# Side-chain replacements in a nanobody modelled against a bacterial isomerase

The target was 5-carboxymethyl-2-hydroxymuconate Delta-isomerase from *Pseudomonas aeruginosa*.

Target sequence: MPHLVIEATANLRLETSPGELLEQANAALFASGQFGEADIKSRFVTLEAYRQGTAAVERAYLHACLSILDGRDAATRQALGESLCEVLAGAVAGGGEEGVQVSGGEEGVQV

Starting nanobody, numbered sequentially along the chain: EVQLVESGGGLVQAGGSLRLSCVASGITFRRSITAWYRQPPGNERDWVATIISDITLYADSVKGRFTVSRDNAKNTLYLQMNSLEPEDTATYYCWDNKEIIWGQGTLVTVSS

All structures and effects described here were predicted, and none rests on a binding measurement.

## 1. Ile52Ala

Given Ile52Ala in the nanobody's CDR2, predicted binding dropped sharply. Isoleucine had packed against the target's helical Glu82 and Ser83, whereas the mutant could not be placed reliably. A lone methyl group was probably too small to cover this surface.

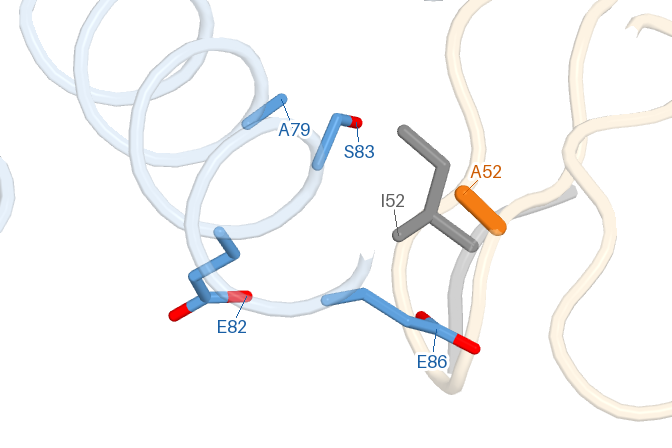
Ile52Ala near target Glu82 and Ser83, with the old side chain gray, the new one orange and target residues blue. Each close-up shows one of several predicted models, with close polar atoms joined by dashes; a bond that most other predictions lack is treated as absent in the text.

## 2. Thr50Ile

Thr50Ile, also in CDR2, made the nanobody bind far worse in the model. Threonine had rested against target Ala31 and hydrogen-bonded to its backbone. No dependable complex emerged with isoleucine, plausibly because it lacks the hydroxyl and needs more room.

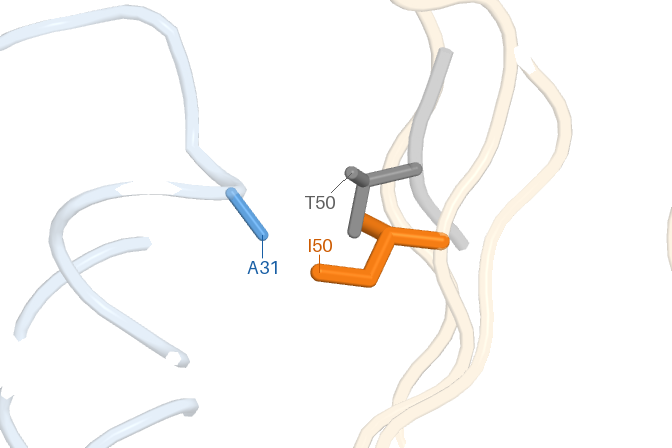
Thr50Ile beside target Ala31.

## 3. Thr50Leu/Asn97Asp

Grafting Thr50Leu/Asn97Asp onto the baseline, still the starting design, greatly loosened its predicted grip. Leucine removed the hydroxyl that bonded to target Ala31, while aspartate charged a CDR3 position that had lain against target Ala28. The binding mode became uncertain, and this mutant alone could not apportion the blame.

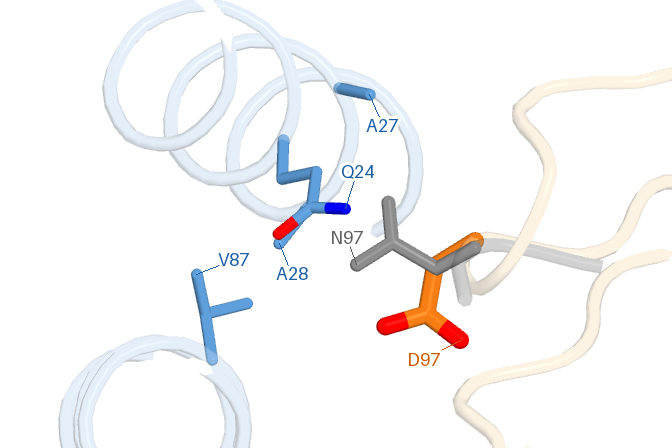
Asn97Asp near target Gln24, Ala27 and Ala28.

## 4. Asn97Asp

The Asn97Asp mutant's computed affinity decreased. Aspartate only grazed target Gln24 and Ala28, and the nanobody's framework Trp47 lost its packing on target Ala31. A carboxylate may be poorly accommodated beside these uncharged residues. The milder loss suggested that Leu50 had added to the preceding decline.

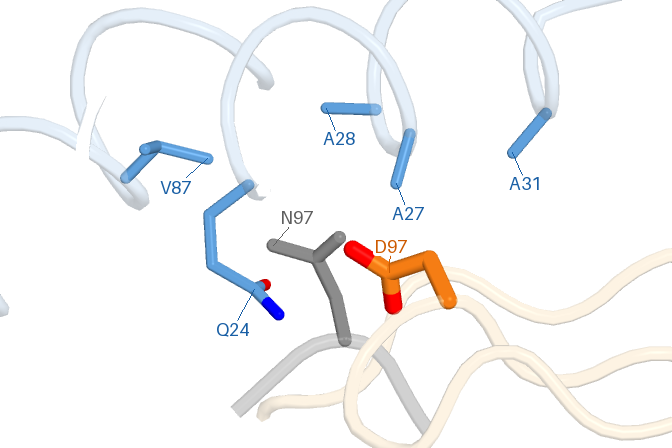
Asn97Asp with target Gln24, Ala28 and Ala31.

## 5. Asn97Gln

Taken alone, Asn97Gln was predicted to bind about as tightly as the baseline. The longer amide hydrogen-bonded to target Gln24, including its backbone, and packed against Ala27 and Ala28. However, the nanobody's Trp47 and Ile100 lost packing, perhaps offsetting these gains. Asparagine was retained.

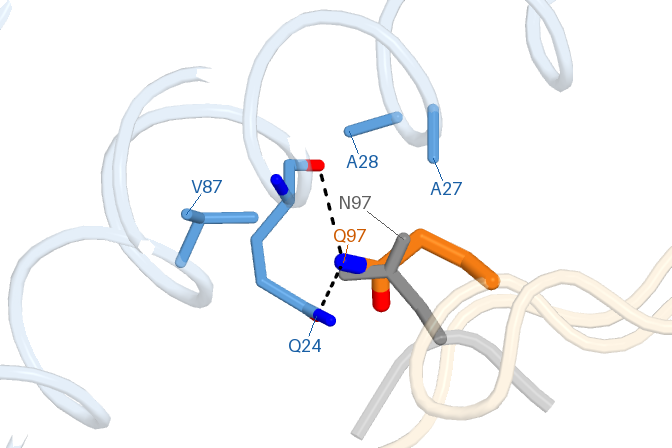
Asn97Gln among target Gln24, Ala27 and Ala28.

## 6. Arg31Ile/Ser53Glu/Leu57Phe

With Arg31Ile/Ser53Glu/Leu57Phe, expected binding went down steeply, and no trustworthy complex was obtained. Arg31 in CDR1 had skimmed target Glu86, and Ser53 in CDR2 had skimmed Glu82 and Glu86, so both replacements made the nanobody more negative beside acidic residues. Phenylalanine might also have crowded target Ser32 and Ala79, where Leu57 had fitted. These effects were not separated.

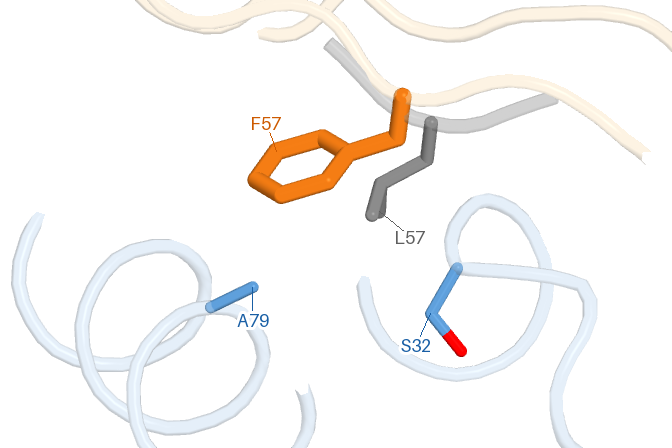
Leu57Phe beside target Ser32 and Ala79.

## 7. Ile100Lys

Given Ile100Lys in CDR3, modelled binding fell markedly. Isoleucine had packed against target Glu23 and Gln24, and with lysine the nanobody's placement became doubtful. Despite the nearby acid, branched nonpolar bulk apparently suited this site better than a flexible cation.

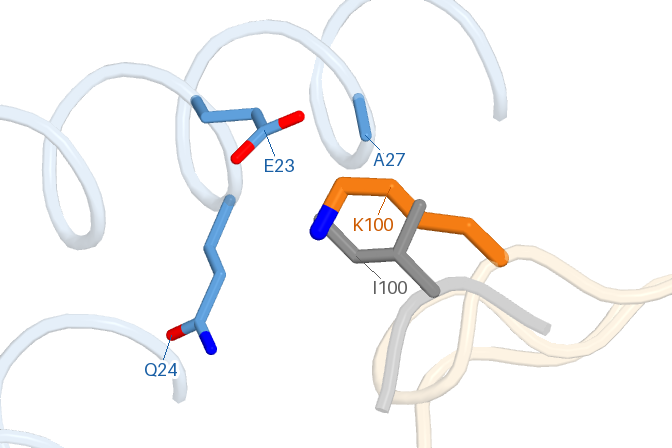
Ile100Lys near target Glu23, Gln24 and Ala27.

## 8. Arg31Glu/Ile52Pro/Ile100Thr

Arg31Glu/Ile52Pro/Ile100Thr made the nanobody a much weaker predicted binder, without a credible bound position. Glutamate introduced like charge near target Glu86, proline constrained the backbone facing Glu82 and Ser83, and threonine reduced the nonpolar surface available to Glu23 and Gln24. Any of these could have contributed.

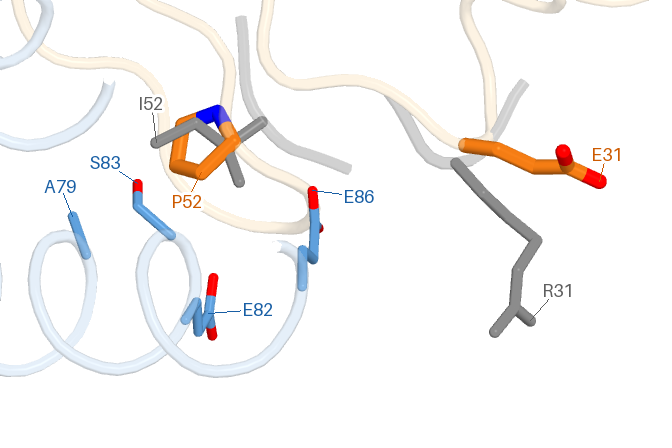
Ile52Pro and Arg31Glu near target Glu82, Ser83 and Glu86.

## 9. Trp95Val

Introducing Trp95Val into CDR3 loosened the baseline's computed grip. The indole had covered target Ala27 and Ala31, whereas valine made no lasting contact. The nanobody's Trp47 also lost its hydrogen bond and packing at Ala31. Such small helical residues probably leave space that a large side chain must fill.

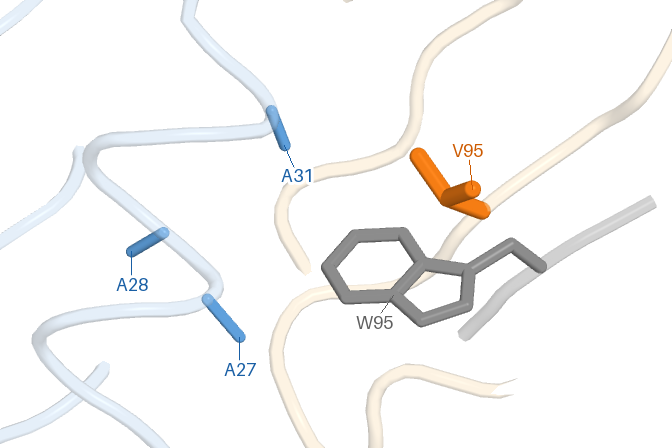
Trp95Val opposite target Ala27, Ala28 and Ala31.

## 10. Ser53Arg/Asp54Glu

The Ser53Arg/Asp54Glu mutant's predicted affinity increased, and it became the baseline. Where serine had scarcely reached target Glu82 and Glu86, arginine formed salt bridges with both and packed against Glu86. Neither acid at nanobody position 54 made sustained contact. Charge pairing was the likely explanation, although these CDR2 replacements were not tested separately.

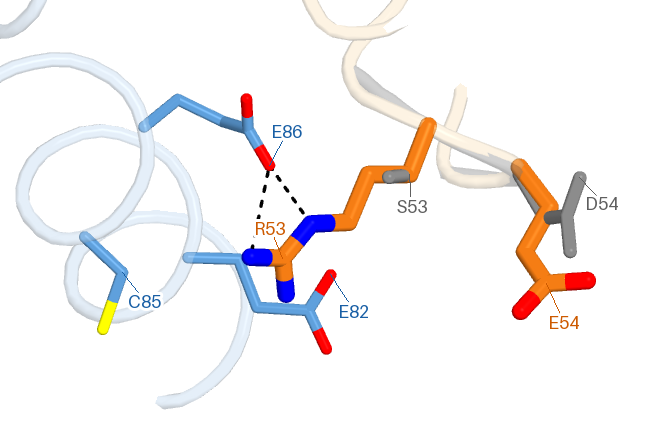
Ser53Arg/Asp54Glu near target Glu82, Cys85 and Glu86.

## 11. Ile55Val

On its own, Ile55Val in CDR2 was expected to bind less tightly than the new baseline. Valine kept the packing on target Ala79 but no longer reached Glu82, and the nanobody's Arg53 lost its salt bridge to that glutamate. Isoleucine's extra carbon may have helped hold Glu82 in position for pairing.

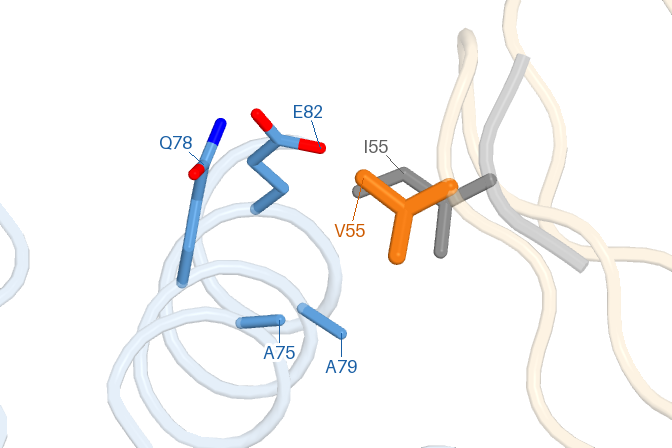
Ile55Val beside target Ala79 and Glu82.

## 12. Leu57Pro

With Leu57Pro, predicted binding went down severely. Leucine had spanned target Ser32 and Ala79, but the mutant had no well-defined bound arrangement. Proline offers less reach and no backbone NH, so it may have both removed packing and distorted CDR2.

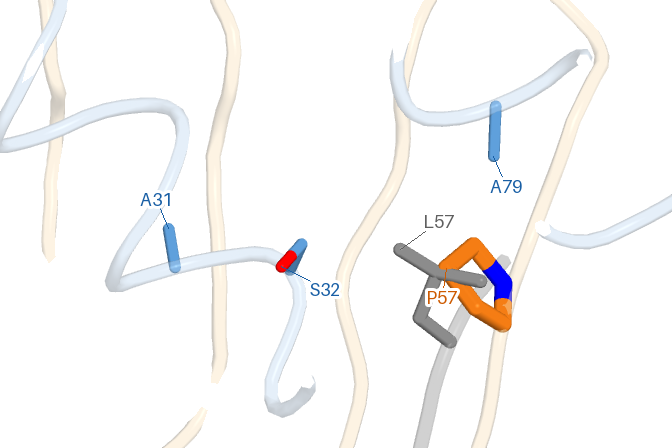
Leu57Pro near target Ala31, Ser32 and Ala79.

## 13. Ile52Leu/Trp95Tyr/Asn97Tyr

Given Ile52Leu/Trp95Tyr/Asn97Tyr, computed binding dropped substantially. Leu52 preserved packing on target Glu82 and Ser83, while Tyr95 met Phe30 and Ala31 instead of Ala27 and Ala31. Tyr97 lay against Ala27, Ala28 and Val87, giving up the hydrogen bond that asparagine made in this baseline to the Gln24 backbone.

The nanobody shifted, losing Trp47's hydrogen bond and the packing of Ile33 and Arg53 on target Glu86. The combined changes in shape seemingly displaced contacts elsewhere.

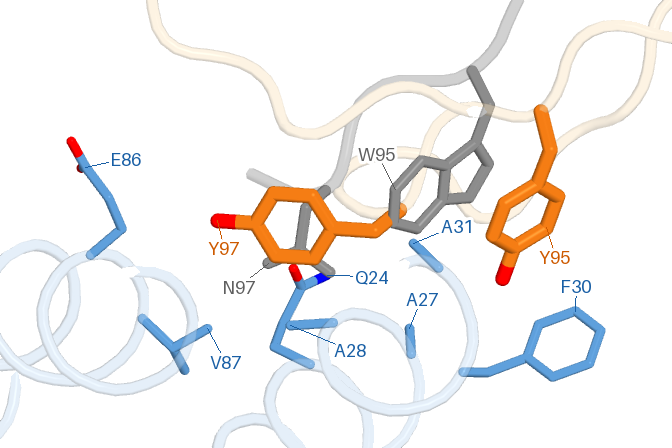
Asn97Tyr and Trp95Tyr among target Gln24, Ala27, Phe30, Ala31 and Val87.

## 14. Arg31Lys

Arg31Lys made the nanobody bind better in the model and was carried forward. Both cations only brushed target Glu86. Elsewhere, the nanobody's Lys98 gained a hydrogen bond to the backbone of target Gly90, while Arg53 lost packing on Glu86. The local contacts did not explain the gain.

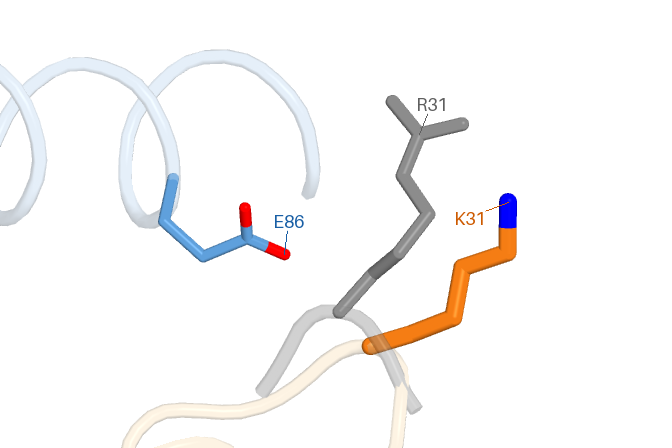
Arg31Lys near target Glu86.

## 15. Lys31Leu/Arg53Ile

Grafting Lys31Leu/Arg53Ile onto the baseline greatly weakened its predicted hold. Leu31 remained marginal to target Glu86, while Ile53 offered only glancing contact in place of the salt bridges to Glu82 and Glu86. The result was consistent with a need for positive charge here, although two cations were removed together.

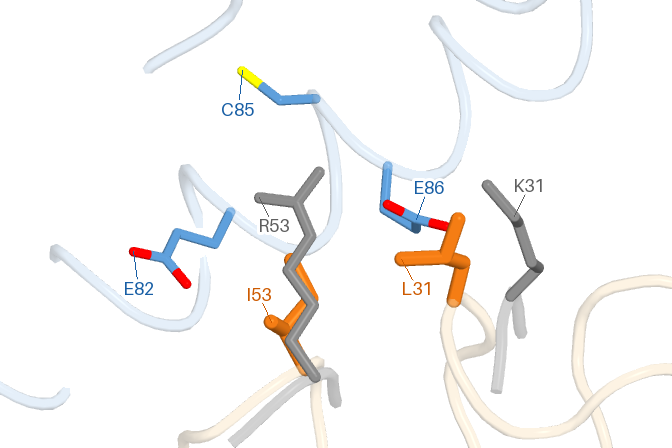
Arg53Ile and Lys31Leu near target Glu82, Cys85 and Glu86.

## 16. Ile52Val

The Ile52Val mutant's modelled affinity was roughly maintained, and the baseline was unchanged. Valine packed against target Glu86 instead of Glu82 and Ser83. The nanobody's Arg53 gained contact with target Cys85, while Asn97 left Ala28. Unlike alanine in the starting design, valine apparently retained enough branched bulk.

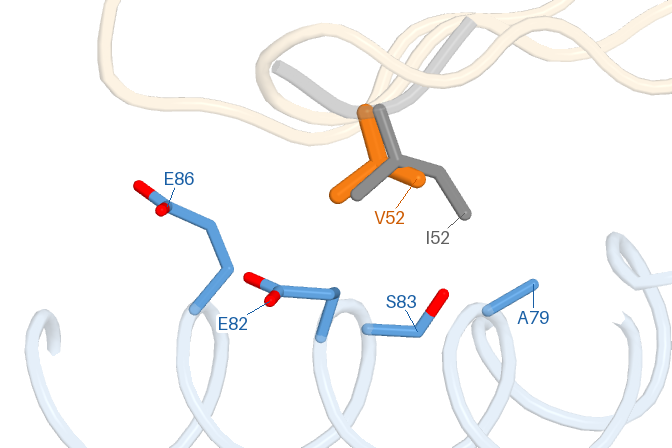
Ile52Val among target Glu82, Ser83 and Glu86.

## 17. Lys31Arg/Thr34Gln/Ile52Val

Lys31Arg/Thr34Gln/Ile52Val was predicted to bind more tightly than the baseline and replaced it. Val52 again moved its packing to target Glu86, and the nanobody's Arg53 regained packing there. The restored Arg31 stayed peripheral, and neither residue at CDR1 position 34 engaged the target steadily.

Valine alone had been neutral and lysine previously preferred, so an indirect effect of Gln34 or an interplay among the replacements was possible. Neither was established.

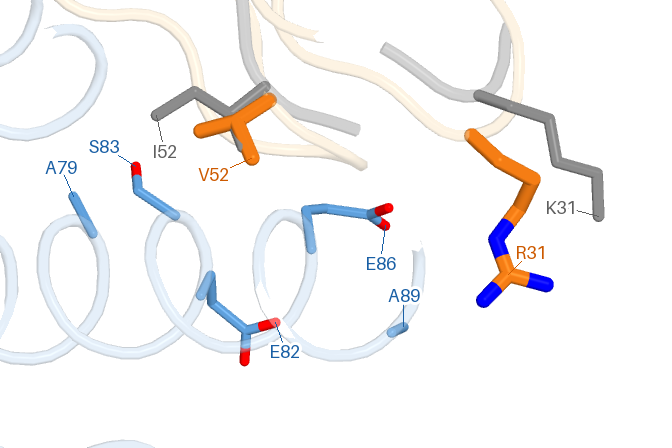
Ile52Val and Lys31Arg near target Glu82, Ser83 and Glu86.

## 18. Arg31Trp

With Arg31Trp, expected binding went down. Tryptophan, like arginine, made only faint contact with target Glu86, so packing did not account for the loss. Removing a positive charge near the acidic helix may have weakened longer-range attraction.

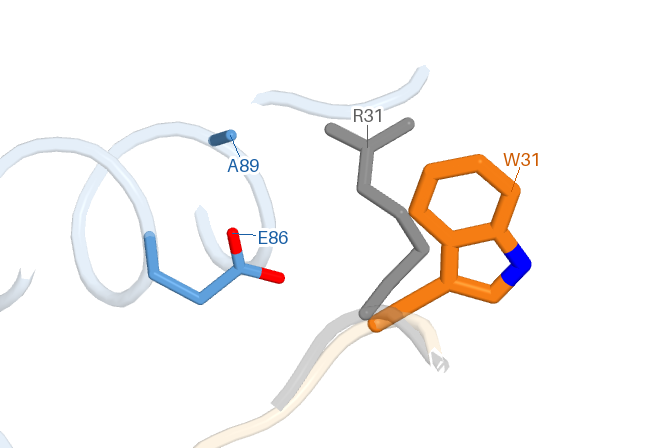
Arg31Trp near target Glu86 and Ala89.

## 19. Asn97Tyr/Ile100Arg

Given Asn97Tyr/Ile100Arg, predicted binding dropped. Tyr97 exchanged the hydrogen bond to target Gln24's backbone for one to Glu86's, while packing against Gln24 and Val87. Arg100 formed salt bridges with target Glu20 and Glu23 and lay against Ala27, but gave up isoleucine's packing on Glu23 and Gln24.

The nanobody's Val52 also changed partners, and Trp47 lost packing on target Ala31. The new, probably exposed, salt bridges seemingly could not compensate, although neither replacement was isolated.

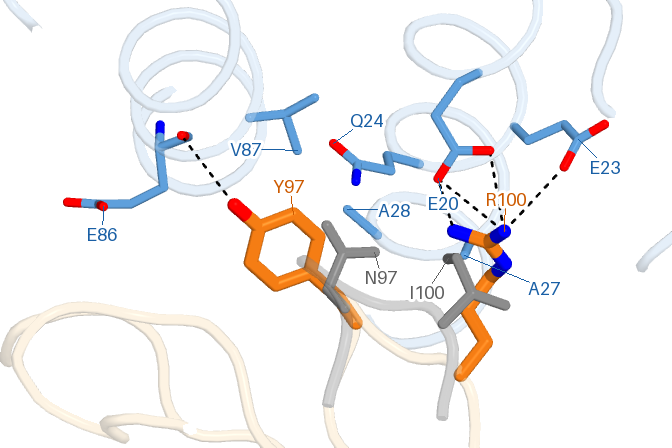
Asn97Tyr/Ile100Arg among target Glu20, Glu23, Gln24, Glu86 and Val87.

## What the predictions favor against this target

The best design was mutant 17, which carried Thr34Gln/Ile52Val/Ser53Arg/Asp54Glu relative to the start. It was predicted to bind far better than the starting nanobody, with a confidently modelled interface.

Final sequence: EVQLVESGGGLVQAGGSLRLSCVASGITFRRSIQAWYRQPPGNERDWVATIVREITLYADSVKGRFTVSRDNAKNTLYLQMNSLEPEDTATYYCWDNKEIIWGQGTLVTVSS

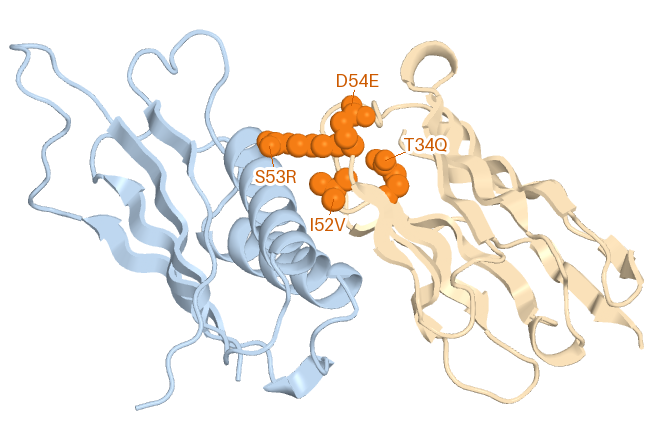
The final complex, with the target pale blue, the nanobody pale orange and side chains differing from the start as orange spheres.

Along the target segment from Glu23 to Gly33, the predictions favored close packing anchored by backbone hydrogen bonds. The nanobody's Trp47 and Thr50 bonded to target Ala31, Trp95 covered Ala27 and Ala31, and Tyr37 met Phe30. Nanobody position 97 suited a neutral amide near target Gln24, which Lys98 also bonded through its backbone, and position 100 suited isoleucine.

At the helix bearing target Ala79, Glu82, Ser83 and Glu86, the predictions favored branched aliphatic residues around a cation. In the nanobody these were Ile33, isoleucine or valine at 52, Ile55 and Leu57, with Arg53 bridging both glutamates. Arginine or lysine at nanobody position 31 appeared useful despite little direct contact.

The models argued against replacing the nanobody's Thr50 with a larger hydrophobe, shortening Ile55 or Trp95, and introducing alanine at 52, proline at 57 or aspartate at 97. They also discouraged trading Ile100 for a cation: positive charge was favored beside target Glu82 and Glu86, but not at the expense of established packing.